# A nanobody interface on a Syntrophales carrier domain-containing protein

## The starting interface

The starting design was a 122-residue nanobody that sat mainly against the C-terminal helical region of its target, a carrier domain-containing protein from Syntrophales.

Target sequence: MSATLKKIREILLENFPEIGDLEIGAETRLGRIPGWDSMVAVNLQMFLDEFFHVVVILDLLNEETTLADLAGYIENPGAMARAAAKL

Starting nanobody: QVQLQESGGGLVQAGGSLRLSCAASGNLSNVLEMGWYRQAPGKEREFVAGIDYPGTLDYADSVKGRFTISRDNAKNTVYLQMNSLKPEDTAVYYCAVLKLVGRTTRDIYAYWGQGTQVTVSS

In silico complex, binder last:
């Protein structure tokens, strides 16, 4: 598990305690967070921005997004922008 | 809203070098990446190199080790140093800026330059 992925996991467990003891890893989808909705997505964006200083584009924070996807966006914001622009 | 002016294209022998420049002006708030794309006749436009707002560099596999992107923030200009050029690099090269637009900054938009021709002869 990459350092970025480990930190994303920590952020999730710390800020969304409703996850509980779910085994979360690289392939875990955000939709597994109980009560996932657009407000949870905005809150997650804020927490990721606070730690990584990367604003993950909201269209890419959906219930099908995996933790591996998030790590990739954070590690390469330019690639994230290209994905969001469908380039 | 964003204007891009490319320069530096031309004709060069295989193995040679060229340096492309792209000066950006207009509304440059919320830029996520500045980069280079290319399009050969009959092919789709493809990503070549980019530099994003934290400064991360990214390259297409076909150009890694041969091309180098850099940025002069004071001039809002990006450069593409192209070394060890091959006939397969022949294309129109486009500068692009990807930025967030709109009141909520949720929409992403790509702004394109006019393109500059690079022709590599064998």
């Amino acid at each position: 598990m990459s350092a970025t992925l480990k930190k994303i996991r920590e952020i999730l467990l710390e800020n969304f305690p409703e996850i509980g003891d779910l085994e979360i890893g690289a392939e875990t989808r955000l939709g597994r967070i109980p009560g996932w909705d657009s407000m949870v997505a905005v809150n997650l964006q804020m927490f990721l921005d606070e730690f990584f200083h990367v604003v993950v584009i909201l269209d890419l924070l959906n219930e099908e997004t995996t933790l591996a996807d998030l790590a990739g966006y954070i590690e390469n914001p330019g690639a994230m922008a290209r994905a969001a622009a469908k380039l | 809203q964003v204007q891009l002016q490319e320069s530096g294209g031309g004709l060069v022998q295989a193995g040679g070098s060229l340096r492309l420049s792209c000066a950006a002006s207009g509304n440059l708030s919320n830029v996520l990446e500045m980069g280079w794309y290319r399009q050969a006749p009959g092919k789709e436009r493809e990503f070549v190199a980019g530099i994003d707002y934290p400064g991360t560099l990214d390259y297409a596999d076909s150009v890694k080790g041969r091309f180098t992107i850099s940025r002069d923030n004071a001039k809002n200009t990006v450069y593409l140093q192209m070394n060890s050029l091959k006939p397969e690099d022949t294309a129109v090269y486009y500068c692009a800026v990807l930025k967030l637009v709109g009141r909520t900054t949720r929409d992403i938009y790509a702004y394109w330059g006019q393109g500059t021709q690079v022709t590599v002869s064998s």

All structures were computed, and every statement about binding rests on a prediction for the modelled interface, with nothing measured. Residues are numbered sequentially along each chain, without an antibody numbering scheme.

In CDR1, binder L32 lay against target A81, while binder E33 touched target G78 and formed a salt bridge with target R82. In CDR2, binder D52, Y53 and P54 gathered around target P77, with D52 hydrogen bonded to the backbone of target G78. Binder D58 made a hydrogen bond to target N76 and a salt bridge to target R82. From CDR3, binder L98 covered target A81, R82 and L87, and binder I108 covered target A81, A84 and A85. The framework placed F47 against target R82, and Y37 and W112 against target L87.

Each variant was made from, and compared with, the best design so far, called the incumbent. All edits were to the binder.

## The face of the target's C-terminal helix

For E33R, the predicted direction of binding to the target was steeply downward. The glutamate had paired with target R82, and the variant had no reliable pose. Reversing the charge probably replaced an attraction with repulsion between arginines, while also crowding target G78.

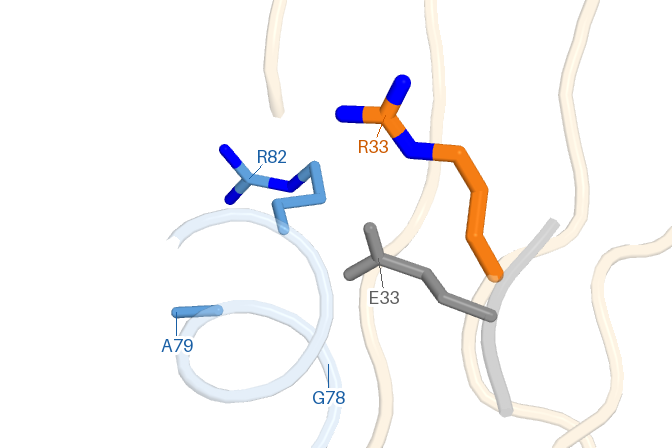
E33R beside target G78, A79 and R82, with the old side chain gray, the new one orange and target residues blue. Throughout, dashed lines are the polar contacts of just the one model drawn; some don't hold up in repeat predictions, and the text doesn't count them.

In the mutant carrying D52Y, D58S and I108Y, predicted binding was greatly diminished. No dependable pose emerged. The edits removed the aspartates that had bonded to target G78, N76 and R82, and introduced a bulky ring where isoleucine had met the target's alanines. Either lost polar contacts or crowding could have been responsible.

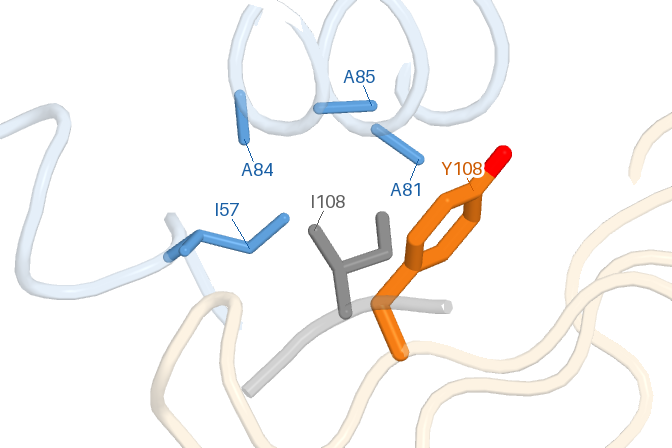
I108Y near target I57, A81, A84 and A85.

The variant with Y53S, L98K and I108T probably bound far worse, according to the prediction. It could not be placed with confidence. The original side chains had covered target P77 and the helical face from A81 onward, and their replacements were all more polar. Lysine also brought a positive charge towards target R82, although its individual effect was not isolated.

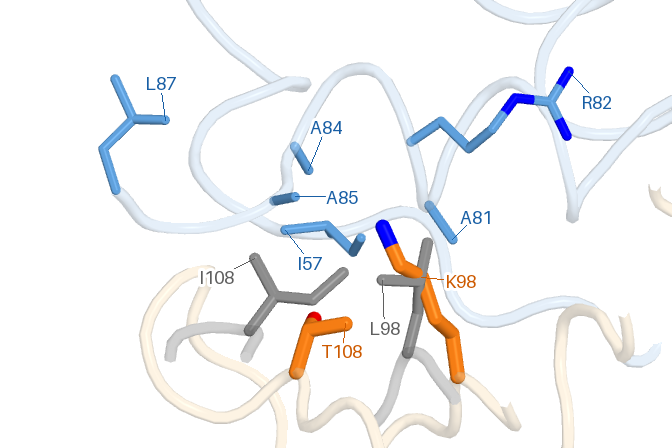
L98K and I108T with target I57, A81, R82, A84, A85 and L87.

## CDR3 and the neighbouring target surface

With D107G and I108V, the incumbent was predicted to be outperformed as a binder. Binder D107 had made no stable contact, and glycine only grazed target I57 and D59. Binder V108 retained the contacts with target A81, A84 and A85 and added I57. Nearby, binder T105 gained a hydrogen bond to target Q45, packing against V55 and a backbone pairing with target L58.

A smaller side chain, greater flexibility or the removal of an acid near target D59 may have let the loop settle closer. Both edits were carried forward.

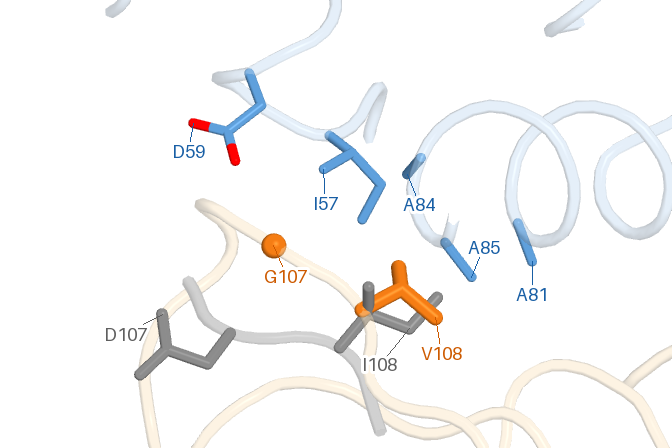
I108V and D107G with target I57, D59, A81, A84 and A85.

The variant combining Y53Q, D58G and T105K was predicted to bind much less strongly than the new incumbent. Binder Q53 no longer held target P77, and binder G58 lost the links to target N76 and R82. Binder K105 kept the contacts with target V55 and L58 but lost the hydrogen bond to Q45. With CDR2 and CDR3 both giving up contacts, the loss could not be assigned to one edit.

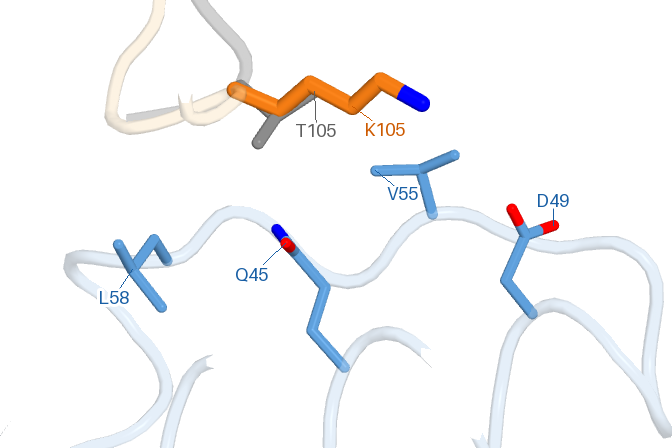
T105K with target Q45, D49, V55 and L58.

## CDR1 and the region around target A81

L32I, E33V and A110V together sent predicted binding sharply downward. The model gave no trustworthy pose. Valine at binder position 33 could not form the salt bridge to target R82, a plausible cause. However, the side chain facing target A81 had also changed shape, and binder A110, which had only brushed target L87, had been enlarged.

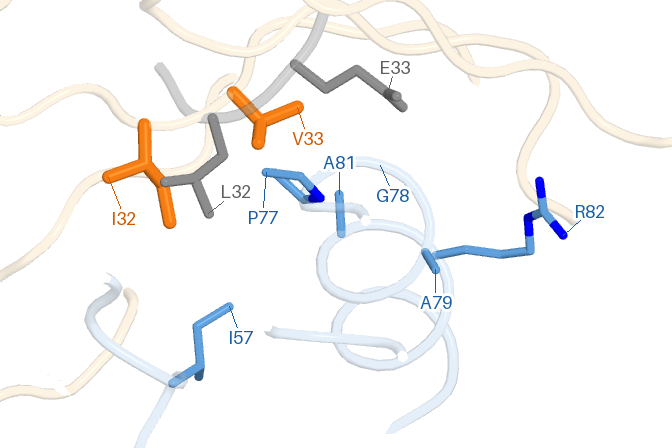
E33V and L32I with target I57, P77, G78, A81 and R82.

In the L32F and L98M mutant, computed binding was severely diminished. Both leucines had rested on target A81, with binder L98 also reaching target R82 and L87. The replacements remained hydrophobic, yet the variant's placement was uncertain, suggesting that shape mattered at one or both positions.

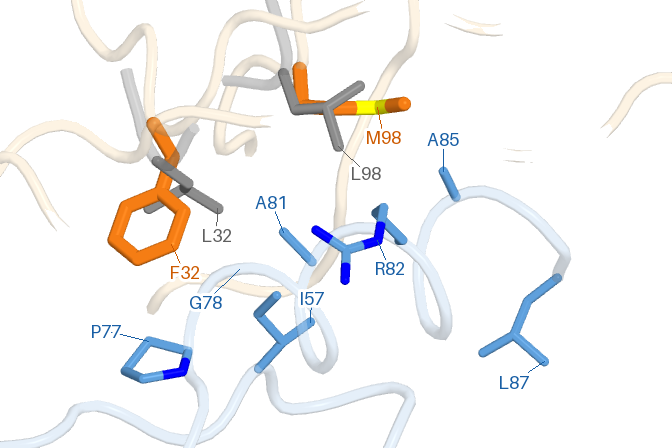
L98M and L32F with target I57, P77, G78, A81, R82, A85 and L87.

The L32K variant was expected to bind far worse. This edit alone left the design without a credible pose. Leucine had covered the methyl group of target A81, and lysine presumably brought a charge to a nonpolar site that offered little compensation for the loss of surrounding water.

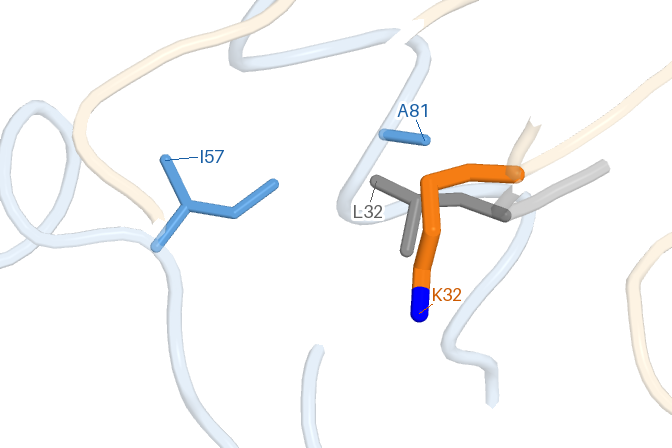
L32K beside target I57 and A81.

## The CDR2 and CDR3 flanks

Against D58Q, the incumbent was predicted to remain the better binder. Glutamine preserved the hydrogen bond to target N76 and packed against that residue, but the salt bridge to target R82 disappeared. The likely cost was losing contact with the arginine while gaining little in return.

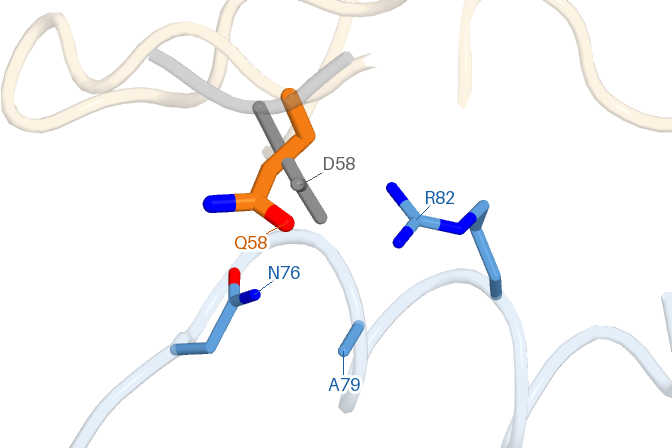
D58Q with target N76, A79 and R82.

When V108M was assessed, the variant was computed to bind less strongly than the incumbent. Methionine touched the same target residues as valine: I57, A81, A84 and A85. Elsewhere, binder Y53 gained a hydrogen bond to the backbone of target H53, and binder L100 packed against target I57. However, binder Y37 and L98 lost target L87, and binder T105 lost its bond to target Q45. The longer side chain appeared to have shifted the nanobody at the expense of more distant contacts.

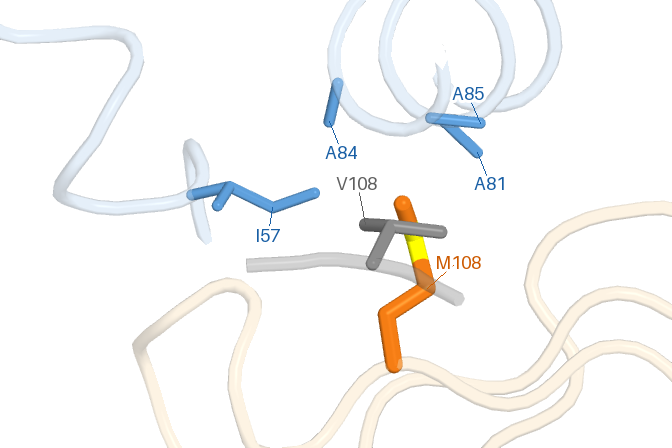
V108M with target I57, A81, A84 and A85.

For P54V, the predicted direction of binding was upward. In the incumbent, binder P54 made only marginal contact with target P77, whereas valine packed against it. The branched hydrophobic side chain probably covered the target's ring more fully, and releasing proline's backbone constraint may have helped. The edit was retained.

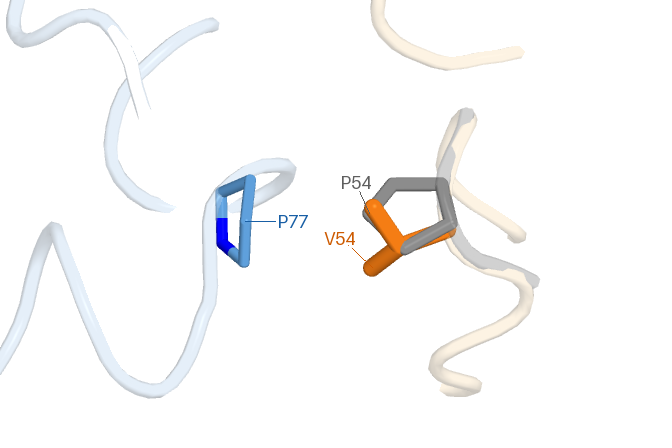
P54V beside target P77.

In the mutant carrying D58Y, L100V and T105G, predicted binding was enhanced. Binder Y58 exchanged the aspartate's polar links for packing against target N76, G78 and R82 and a hydrogen bond to the G78 backbone. Binder V100 rested on target I57, which leucine had scarcely reached. Binder G105 gave up target V55 but kept the backbone pairing with target L58, and the backbones of binder T104 and G105 both bonded to target Q45.

No edit could be credited alone, but the salt bridge from binder position 58 was evidently dispensable in this combination. Unlike glutamine, tyrosine stayed in contact with target R82. All three edits entered the incumbent.

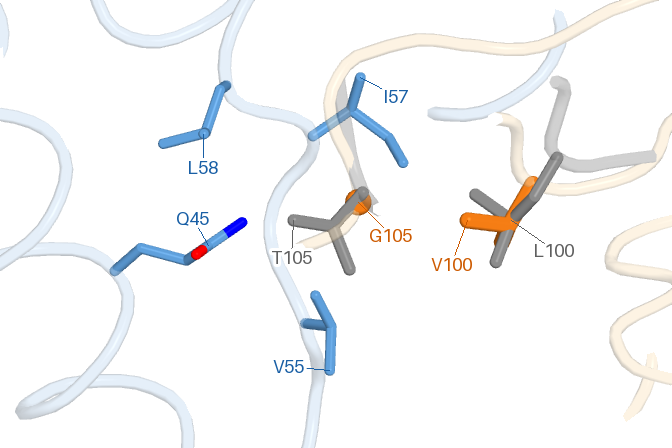
T105G and L100V with target Q45, V55, I57 and L58.

The variant with Y53F and G105I probably bound far worse, as modelled. Binder F53 still lay against target P77. Binder I105 kept the backbone bonds to target Q45 and L58 and added packing on V55, but binder V100 lost target I57 and binder T104 lost Q45. Isoleucine may have distorted the loop, although these changes did not clearly explain so large a decline, and the missing tyrosine hydroxyl may also have mattered.

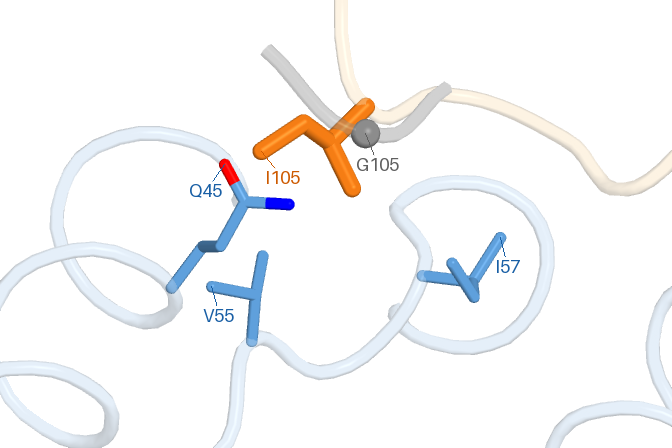
G105I with target Q45, V55 and I57.

## The alanine patch and its surroundings

Against R106A and V108I, the incumbent was predicted to be by far the better binder. The variant had no well-defined pose. Binder R106 had bonded to target D59 through the backbone, which alanine could in principle also do, so the contacts offered no simple explanation. Isoleucine restored the starting residue at binder position 108, perhaps now too large beside target I57 and the alanines.

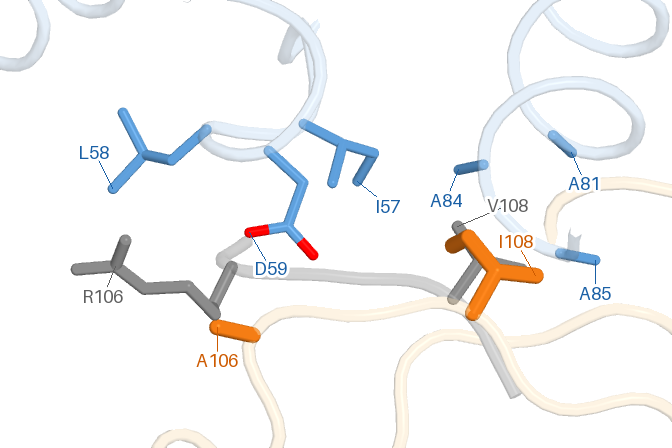
V108I and R106A with target I57, L58, D59, A81, A84 and A85.

The combination of Y53W, Y58W and V108I was predicted to bind much less strongly than the incumbent. Its placement was unresolved. Every edit added bulk, whether against target P77, the N76, G78 and R82 cluster or the alanine patch. Tryptophan also lacked the hydroxyl with which binder Y58 presumably bonded to target G78. Crowding was plausible but could not be localised.

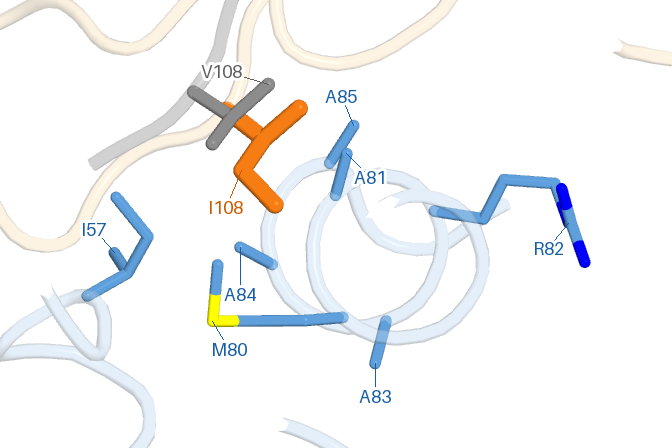
V108I, with the variant laid onto the earlier design's pose, near target I57, A81, A84 and A85.

With D52E and V108A, predicted binding moved steeply downward. No convincing pose was obtained. Glutamate kept the charge of binder D52, but its extra length may have spoiled the hydrogen bond to the backbone of target G78. Alanine, meanwhile, offered less surface to target I57 and the alanine patch.

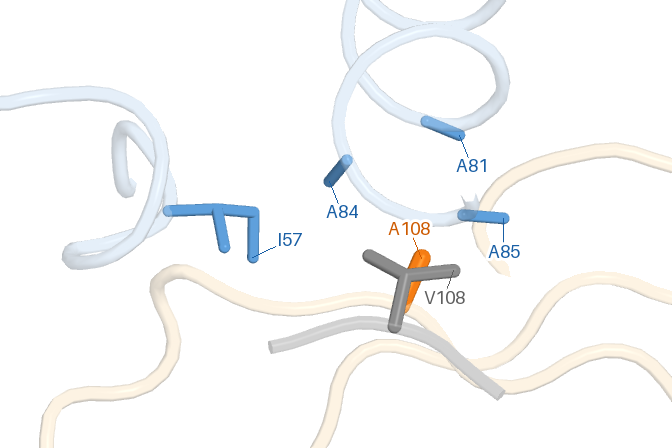
V108A, with the variant superposed on the earlier design's pose, beside target I57, A81, A84 and A85.

In the D52E, T104S and V108L mutant, modelled binding was greatly diminished. Again, the pose was unreliable. Serine could in principle have kept the backbone bond from binder position 104 to target Q45, while leucine changed the shape presented to the target's alanines. The recurrence of D52E cast suspicion on it, but both variants containing it had also replaced binder V108.

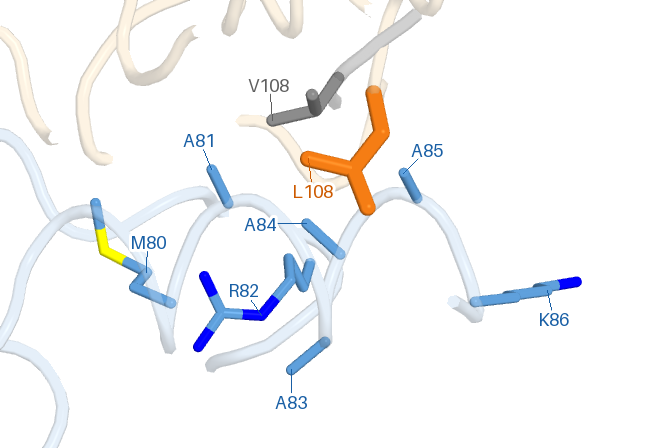
V108L, with the variant placed on the earlier design's pose, near target M80, A81, R82, A84 and A85.

## The assembled interface

The best design overall carried P54V, D58Y, L100V, T105G, D107G and I108V. It was predicted to bind far better than the starting nanobody, and its interface was modelled with confidence.

Final nanobody: QVQLQESGGGLVQAGGSLRLSCAASGNLSNVLEMGWYRQAPGKEREFVAGIDYVGTLYYADSVKGRFTISRDNAKNTVYLQMNSLKPEDTAVYYCAVLKVVGRTGRGVYAYWGQGTQVTVSS

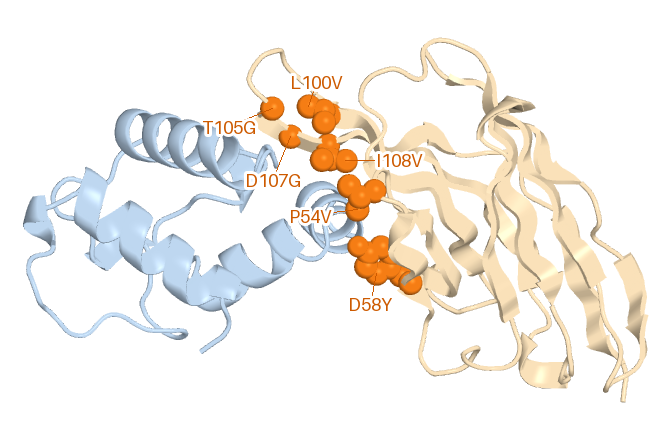
The whole final complex, with the target pale blue, the binder pale orange and side chains that differ from the start shown as orange spheres.

The predictions favored close nonpolar coverage of the target's helix. Binder L32 and L98 met target A81, a compact valine at binder position 108 fitted between target I57 and the alanine patch, and binder V100 added to the cover on I57. Framework Y37 and W112 joined binder L98 around target L87.

At the start of that helix, the favored arrangement placed an acid at binder position 33 against target R82, supported by binder F47 and Y58. Binder D52 and Y58 bonded to the backbone of target G78, while binder Y53 and V54 covered target P77. On the other flank, the preferred CDR3 had glycines at positions 105 and 107 and used the backbone of residues 104 to 106 to engage target Q45, L58 and D59.

The clearest changes to avoid, each predicted to be unfavorable on its own, were arginine at binder position 33, lysine at 32, glutamine in place of aspartate at 58 and methionine at 108. Replacing binder D52, Y53 or L98 was disfavored only in combinations, so the need for those exact residues remained less certain.